# Antibody Fv substitutions against a Caulobacter winged helix-turn-helix transcriptional regulator

Target, the regulator or one domain of it: MSISRELATPAAPTETAFPEAAATCPVERAIWIIGGRWKLLVIRALMLGGPQRYNDILRAIPQISAKELTRNLRELETAGLVAREAADPADRLAYGLTDLGASLHPAFKLLGEFGQALARPRAAASTGERD

Starting Fv, numbered sequentially along each chain: VH: EVKLVESGGGLVKPGGSLKLSCAASGFTSRLYAYSWIRQTPEKRLEWVATIRFIGGSTYYPDSVKGRFTISKDNARNTLYLQMSSLRSGDTALYYCTRGGSKGNAILVWGQGTTVTVSS VL: DVLMTQTPLSLPVSLGDQASISCRSSQSLLDFLGVNFLEWYLQKPGQSPKLLIYKASNRFSGVPDRFSGSGSGTDFTLKISRVEAEDLGVYYCFQNDFGKGTFGSGTKLEIK

Folding the sequences together gives this model.
Amino acid sequence: MSISRELATPAAPTETAFPEAAATCPVERAIWIIGGRWKLLVIRALMLGGPQRYNDILRAIPQISAKELTRNLRELETAGLVAREAADPADRLAYGLTDLGASLHPAFKLLGEFGQALARPRAAASTGERD
Amino acid sequence: EVKLVESGGGLVKPGGSLKLSCAASGFTSRLYAYSWIRQTPEKRLEWVATIRFIGGSTYYPDSVKGRFTISKDNARNTLYLQMSSLRSGDTALYYCTRGGSKGNAILVWGQGTTVTVSS
Amino acid sequence: DVLMTQTPLSLPVSLGDQASISCRSSQSLLDFLGVNFLEWYLQKPGQSPKLLIYKASNRFSGVPDRFSGSGSGTDFTLKISRVEAEDLGVYYCFQNDFGKGTFGSGTKLEIK
């Protein structure tokens, strides 16, 4: 038996195992679970489209690679935000949000409002030279 | 391919109770939300209850909250609507429905079962 | 609660006519993701409603291209470019609030 690097590293802080500080801060806990480049985009795709197959999700996020999508879906499943199931008699898998994953809907509303604010030109807001 | 068949409708007096059933046949999936939607005699459609199979969260409009309970039996592929404190305004054809992958649109409708609340 | 107002309530047509049905919501249906969660359903006589259009403008599979949806925010339109006999029935708009929602009052498309 050998201790591998994967076992020796604290790679085991899964999305459900937090540092002590994150265990007491709900925002930090959320960041540990949904943080990273891709997870919110995957959740968004499932909010927009409902349950859908792997390739549908891949097309909905053109910048993600298949390797990254597979990893992020697995992590989201482990965190309890996404579930998968055979979606028809042909055993094709589909992915959908759990109730916990869907509970992010109001947060996406606020993130969207913030994103709109970021995209607006602010000539008056960005300078002290004119009002 | 998926079929939803409602049953359990009938005549009931105001204040009474009734339990509707919806049997799913063909392919089913636990990823989709299931709902009850009713059609009044005036042909208005009204959403009445929703349950998500993953997680089991339930949702109701204020008009029926506290009086109606949606539930499911995954082993039997059966959805239920328990109605209590029925009023004449609850008279309708009750459809069982399932959402889908097209923005959670309502893709599958049953044939409906009629509930008549009359003294 | 979102109120959905459909006009007209009755729309008599001759076969081959263009038909236009309006749906107005009391609140913007443009969601946080830039998508209008508005759907159109057709209920033919003696049948259950069936999906025609989702996300305001996308035709569901098998729906003829003579059906088109348009609009954004609070004002939406369903157009039928050349009415056929199988198009007769009652049309409903529906705002889809994540498994909850409100139907419009319905528009009956019928032959003059």

All structures and binding outcomes here are computed predictions, not measurements.

## Trial 1

The substitutions are heavy K102E and light F32P. Heavy K102 (CDR-H3) grazes target G49, and light F32 (CDR-L1) lies against target M47, H105, F108 and K109.

The binder is predicted to bind about as before, so the starting design remains the parent. Heavy E102 stays marginal, though neighboring S101 gains a hydrogen bond to the target P51 backbone. Light P32 meets target K109, G112 and E113. Gains and losses may cancel.

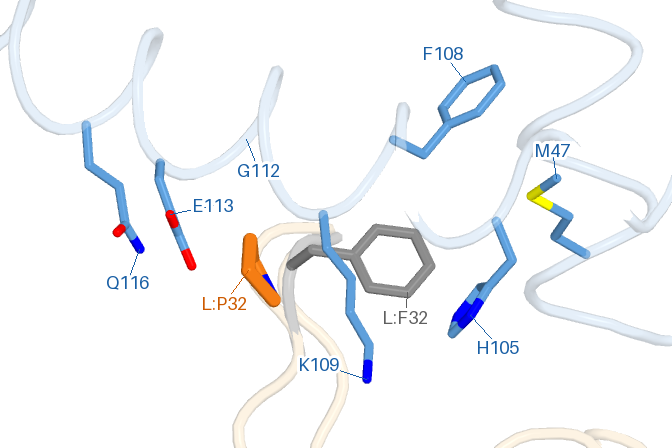
Light F32P near target M47, H105, F108, K109, G112 and E113, with the old side chain gray, the new one orange and target residues blue. Only one of the repeated predictions is pictured each time, with dashes for its possible hydrogen bonds; some don't hold up in repeat predictions, and the text doesn't count them.

## Trial 2

Heavy R30N accompanies heavy S57D. R30 (CDR-H1) forms a salt bridge with target E85, and S57 (CDR-H2) hydrogen-bonds to target D99.

Relative to the parent, this variant is predicted to bind worse and is dropped. Heavy N30 hydrogen-bonds to target E85 but lacks charge, while heavy D57 puts a carboxylate beside target D99. Both changes plausibly suit this acidic surface poorly, despite a new salt bridge from heavy R98 to target D88.

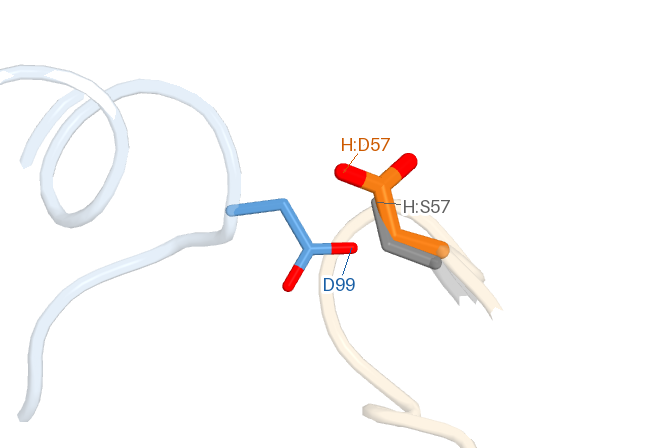
Heavy S57D beside target D99.

## Trial 3

This trial combines heavy Y32L and N104T. Y32 (CDR-H1) rests on target P51, while N104 (CDR-H3) skims target M47 and G49 through P51.

The binding prediction is a large loss, and the parent stands. No reliable complex emerges to inspect. Losing an aromatic ring against proline may matter, but either substitution could be responsible.

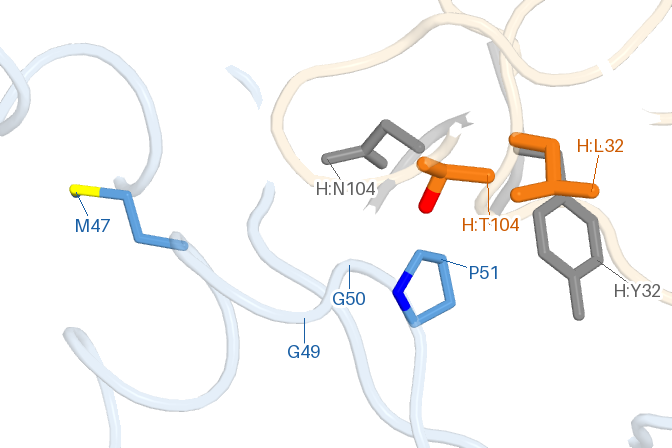
Heavy N104T and Y32L near target M47, G49, G50 and P51.

## Trial 4

Heavy I54L comes with light F37M. Heavy I54 (CDR-H2) contacts target T98, and light F37 (CDR-L1) contacts target L48.

Together they produce tighter predicted binding and become the new parent. Heavy L54 reaches target A83 as well as T98, light M37 only brushes target L48, and light D97 gains a salt bridge to target K109. Leucine's different branching may fit the target's strand surface better, though neither substitution is tested alone.

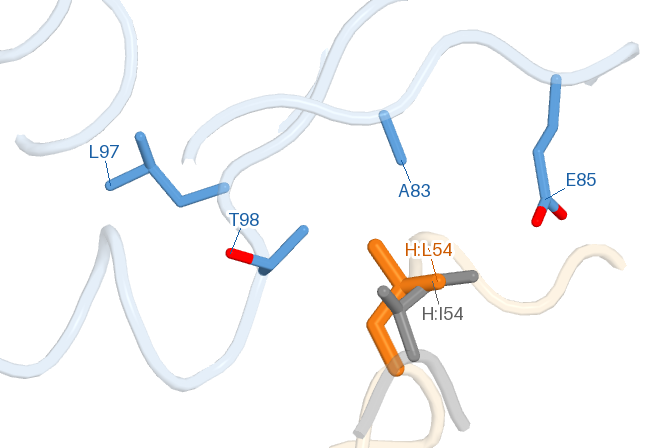
Heavy I54L near target A83, E85, L97 and T98.

## Trial 5

Next come heavy S29L and R52N. S29 (CDR-H1) hydrogen-bonds to the target A86 backbone. R52 (CDR-H2) bonds to the target L97 backbone and forms a salt bridge with target D99.

With these substitutions, the binder is expected to bind far worse, so neither is kept. Its placement becomes uncertain. Leucine has no hydroxyl and asparagine lacks arginine's charge and reach, so polar anchors are probably lost.

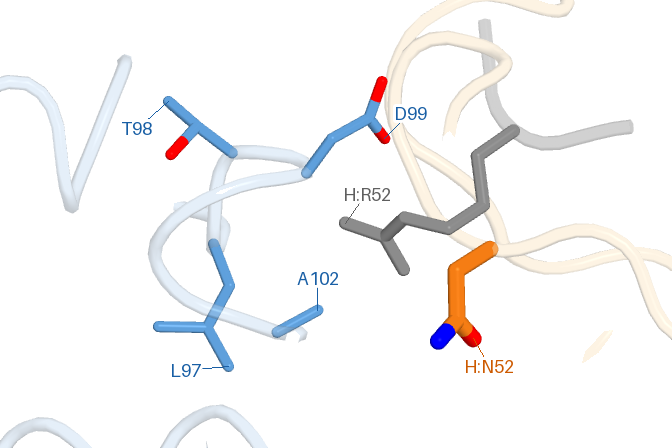
Heavy R52N near target L97, T98, D99 and A102.

## Trial 6

Heavy F27W is paired with heavy S101H. F27 (CDR-H1) covers target A86, A87 and D88, and S101 (CDR-H3) lightly touches target G49 and P51.

The binder is now predicted to bind less readily, and the parent is retained. Heavy W27 adds contact with target P89 and a hydrogen bond to the A87 backbone, and heavy H101 settles against target P51. The local contacts do not explain the decline, though the distant salt bridge from light D97 to target K109 disappears.

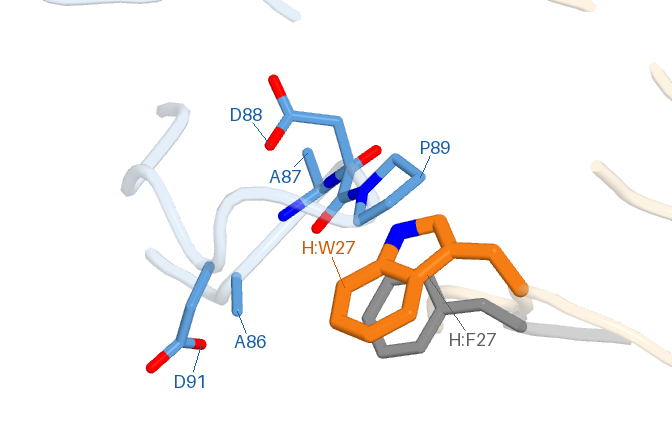
Heavy F27W near target A86, A87, D88 and P89.

## Trial 7

The substitutions are heavy G55S and light F32H. Heavy G55 (CDR-H2) sits at the edge of target D99, while light F32 contacts target R44, M47, L48, H105 and F108.

This variant is predicted to bind far worse than the parent and is discarded. No dependable binding arrangement is found. Histidine may be too polar for a patch that accepted proline in trial 1, or the heavy loop may need glycine's flexibility.

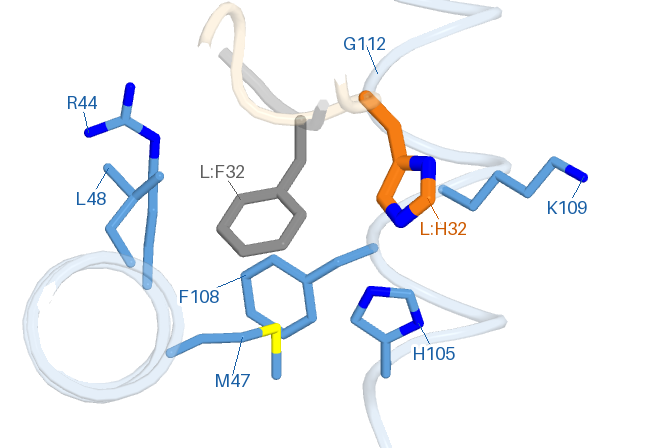
Light F32H near target R44, M47, L48, H105 and F108.

## Trial 8

Heavy G100V joins light V35Y. Heavy G100 (CDR-H3) just reaches target P51, and light V35 (CDR-L1) leans on target L48.

The computed verdict on binding is a large loss, leaving the parent unchanged. The complex cannot be modelled with confidence. Both substitutions add bulk near the target, so crowding is a reasonable guess.

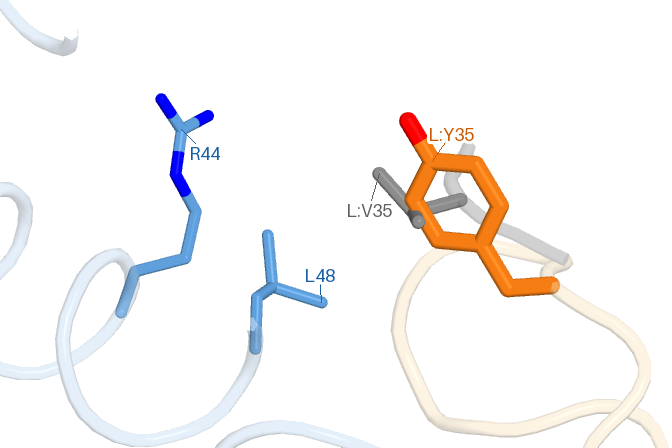
Light V35Y near target R44 and L48.

## Trial 9

Heavy Y32H is tried with heavy S57D. Y32 lies against target P51, and S57 hydrogen-bonds to target D99.

The pair gives looser predicted binding and is set aside. Heavy H32 keeps the P51 contact, but heavy D57 again brings like charge close to target D99. The binder shifts, and heavy R30 loses its salt bridge to target E85. A second decline involving S57D suggests repulsion, without isolating it.

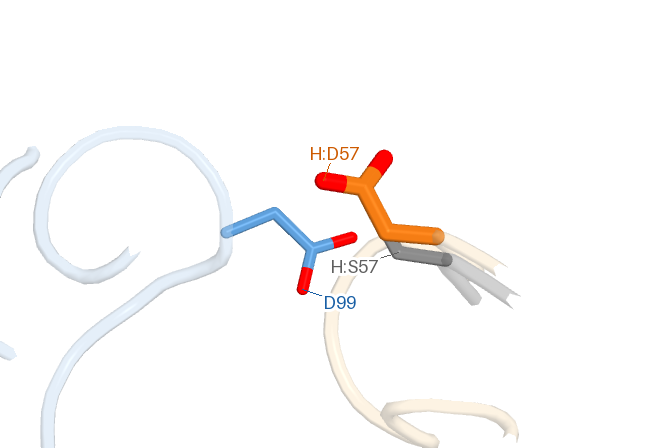
Heavy S57D next to target D99.

## Trial 10

This trial makes heavy L31S and light D31L. Heavy L31 (CDR-H1) nestles among target P51, E85, A94 and Y95. Light D31 (CDR-L1) is peripheral to target H105 and K109.

If both are made, the binder is expected to bind far worse, so the parent stays. There is no trustworthy structure to read. Serine probably leaves leucine's largely nonpolar niche unfilled, and removing an acid near target K109 may also contribute.

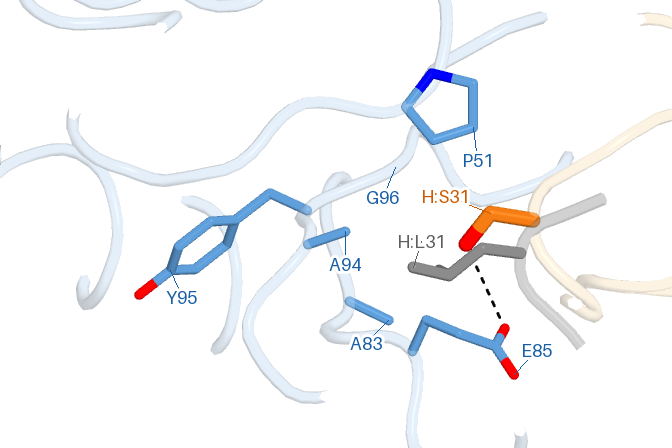
Heavy L31S among target P51, A83, E85, A94, Y95 and G96.

## Trial 11

Heavy K102E returns, now with light V35P. Heavy K102 grazes target G49, and light V35 contacts target L48.

The binder is predicted to bind more readily, and this variant becomes the parent. Heavy E102 remains marginal, but S101 again bonds to the target P51 backbone, as in trial 1. Light P35 makes no consistent contact, while light M37 closes on target L48. The benefit seems indirect, perhaps through loop shape.

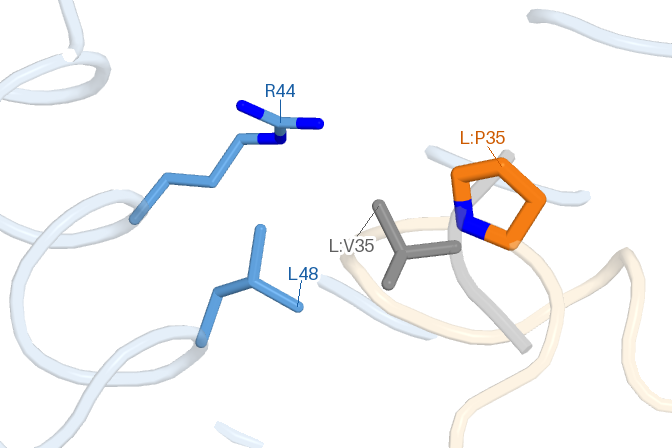
Light V35P near target R44 and L48.

## Trial 12

Heavy S29T accompanies heavy N104F. S29 and N104 hydrogen-bond to the backbone of target A86 and M47, respectively.

Compared with the parent, this variant is expected to bind far worse and is not kept. Heavy T29 switches to target E85, heavy F104 lies over target G50 and P51, and heavy S101 loses its bond to P51. The new contacts apparently cannot replace the hydrogen bonds to target backbone.

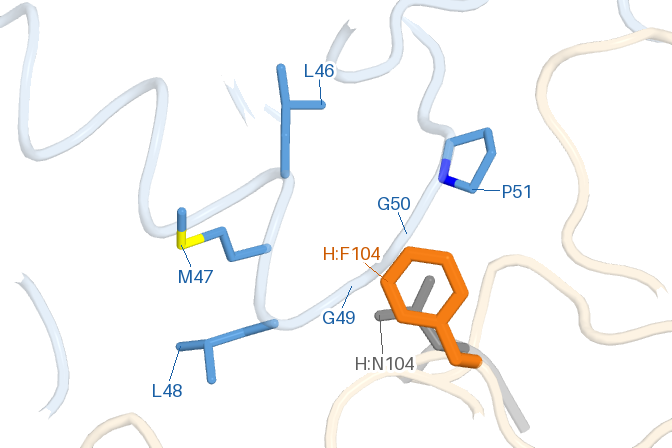
Heavy N104F beside target M47, L48, G49, G50 and P51.

## Trial 13

Heavy R30N is combined with heavy R52V. R30 forms a salt bridge with target E85. R52 forms one with target D99 and also contacts target A102 and the L97 backbone.

The predicted effect on binding is a loss, and the parent stands. Heavy N30 keeps only a backbone hydrogen bond to target E85, and heavy V52 scarcely reaches target D99. Heavy F53 gains contact with target L97 and A102, which probably cannot offset the missing charge pairing.

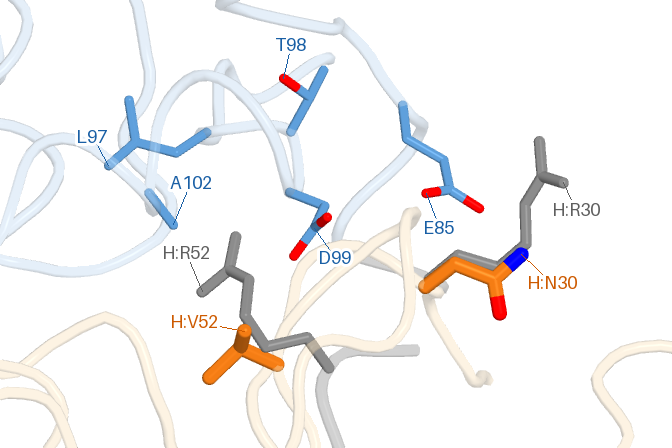
Heavy R52V and R30N near target E85, L97, T98, D99 and A102.

## Trial 14

The substitutions are heavy F53G and light L33F. Heavy F53 (CDR-H2) has no stable target contact. Light L33 (CDR-L1) touches target M47 and F108, and its backbone bonds to target R44.

They yield tighter predicted binding and are carried forward. Light F33 keeps those contacts and adds target L48 and H105, suggesting that the ring fills this helical patch more fully. Heavy G53 makes no steady contact but may let its loop settle, as heavy L54 trades target T98 for A83. The credit cannot be divided.

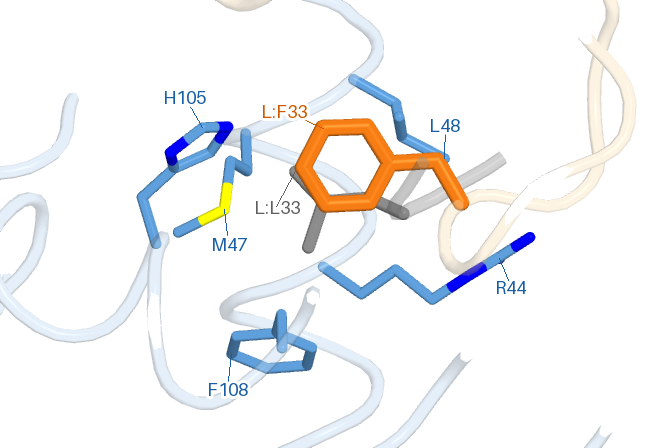
Light L33F among target R44, M47, L48, H105 and F108.

## Final design

The trial 14 variant is best overall, predicted to bind far better than the start. It carries heavy F53G, I54L and K102E with light L33F, V35P and F37M.

Final sequence: VH: EVKLVESGGGLVKPGGSLKLSCAASGFTSRLYAYSWIRQTPEKRLEWVATIRGLGGSTYYPDSVKGRFTISKDNARNTLYLQMSSLRSGDTALYYCTRGGSEGNAILVWGQGTTVTVSS VL: DVLMTQTPLSLPVSLGDQASISCRSSQSLLDFFGPNMLEWYLQKPGQSPKLLIYKASNRFSGVPDRFSGSGSGTDFTLKISRVEAEDLGVYYCFQNDFGKGTFGSGTKLEIK

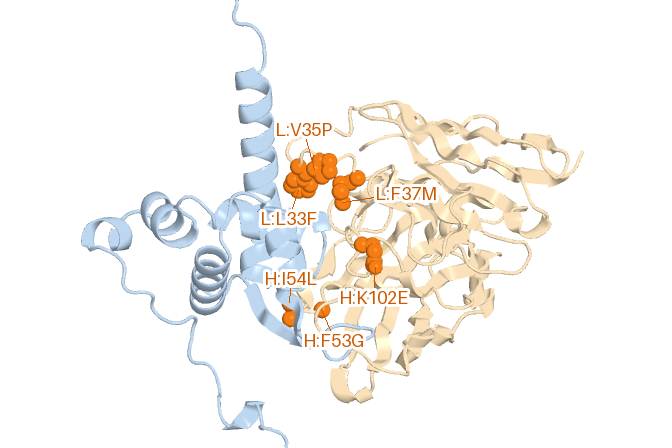
The whole final complex, with the target pale blue, the binder pale orange and side chains that differ from the start as orange spheres.

## What the target wants

The predictions favor hydrophobic side chains against the target's helical patch of M47, L48, H105 and F108, supplied by light F32, F33 and F98, with compact P35 and flexible M37 beside L48. At the patch's edge, light D97 pairs with target K109.

On the heavy side, they favor positive charge at R30, R52 and R98, facing target E85, D99 and D88. Heavy L31 and L54 fit the target's strands, while aromatic F27 and Y32 cover its loops. Small polar heavy S29, S101 and N104 bond to target backbone, and neutral heavy S57 suits target D99.

Because substitutions come in pairs, individual penalties remain inferences. The predictions argue against placing an acid beside target D99, removing heavy R30 or R52, shrinking heavy L31, or enlarging the small residues that approach the target's backbone.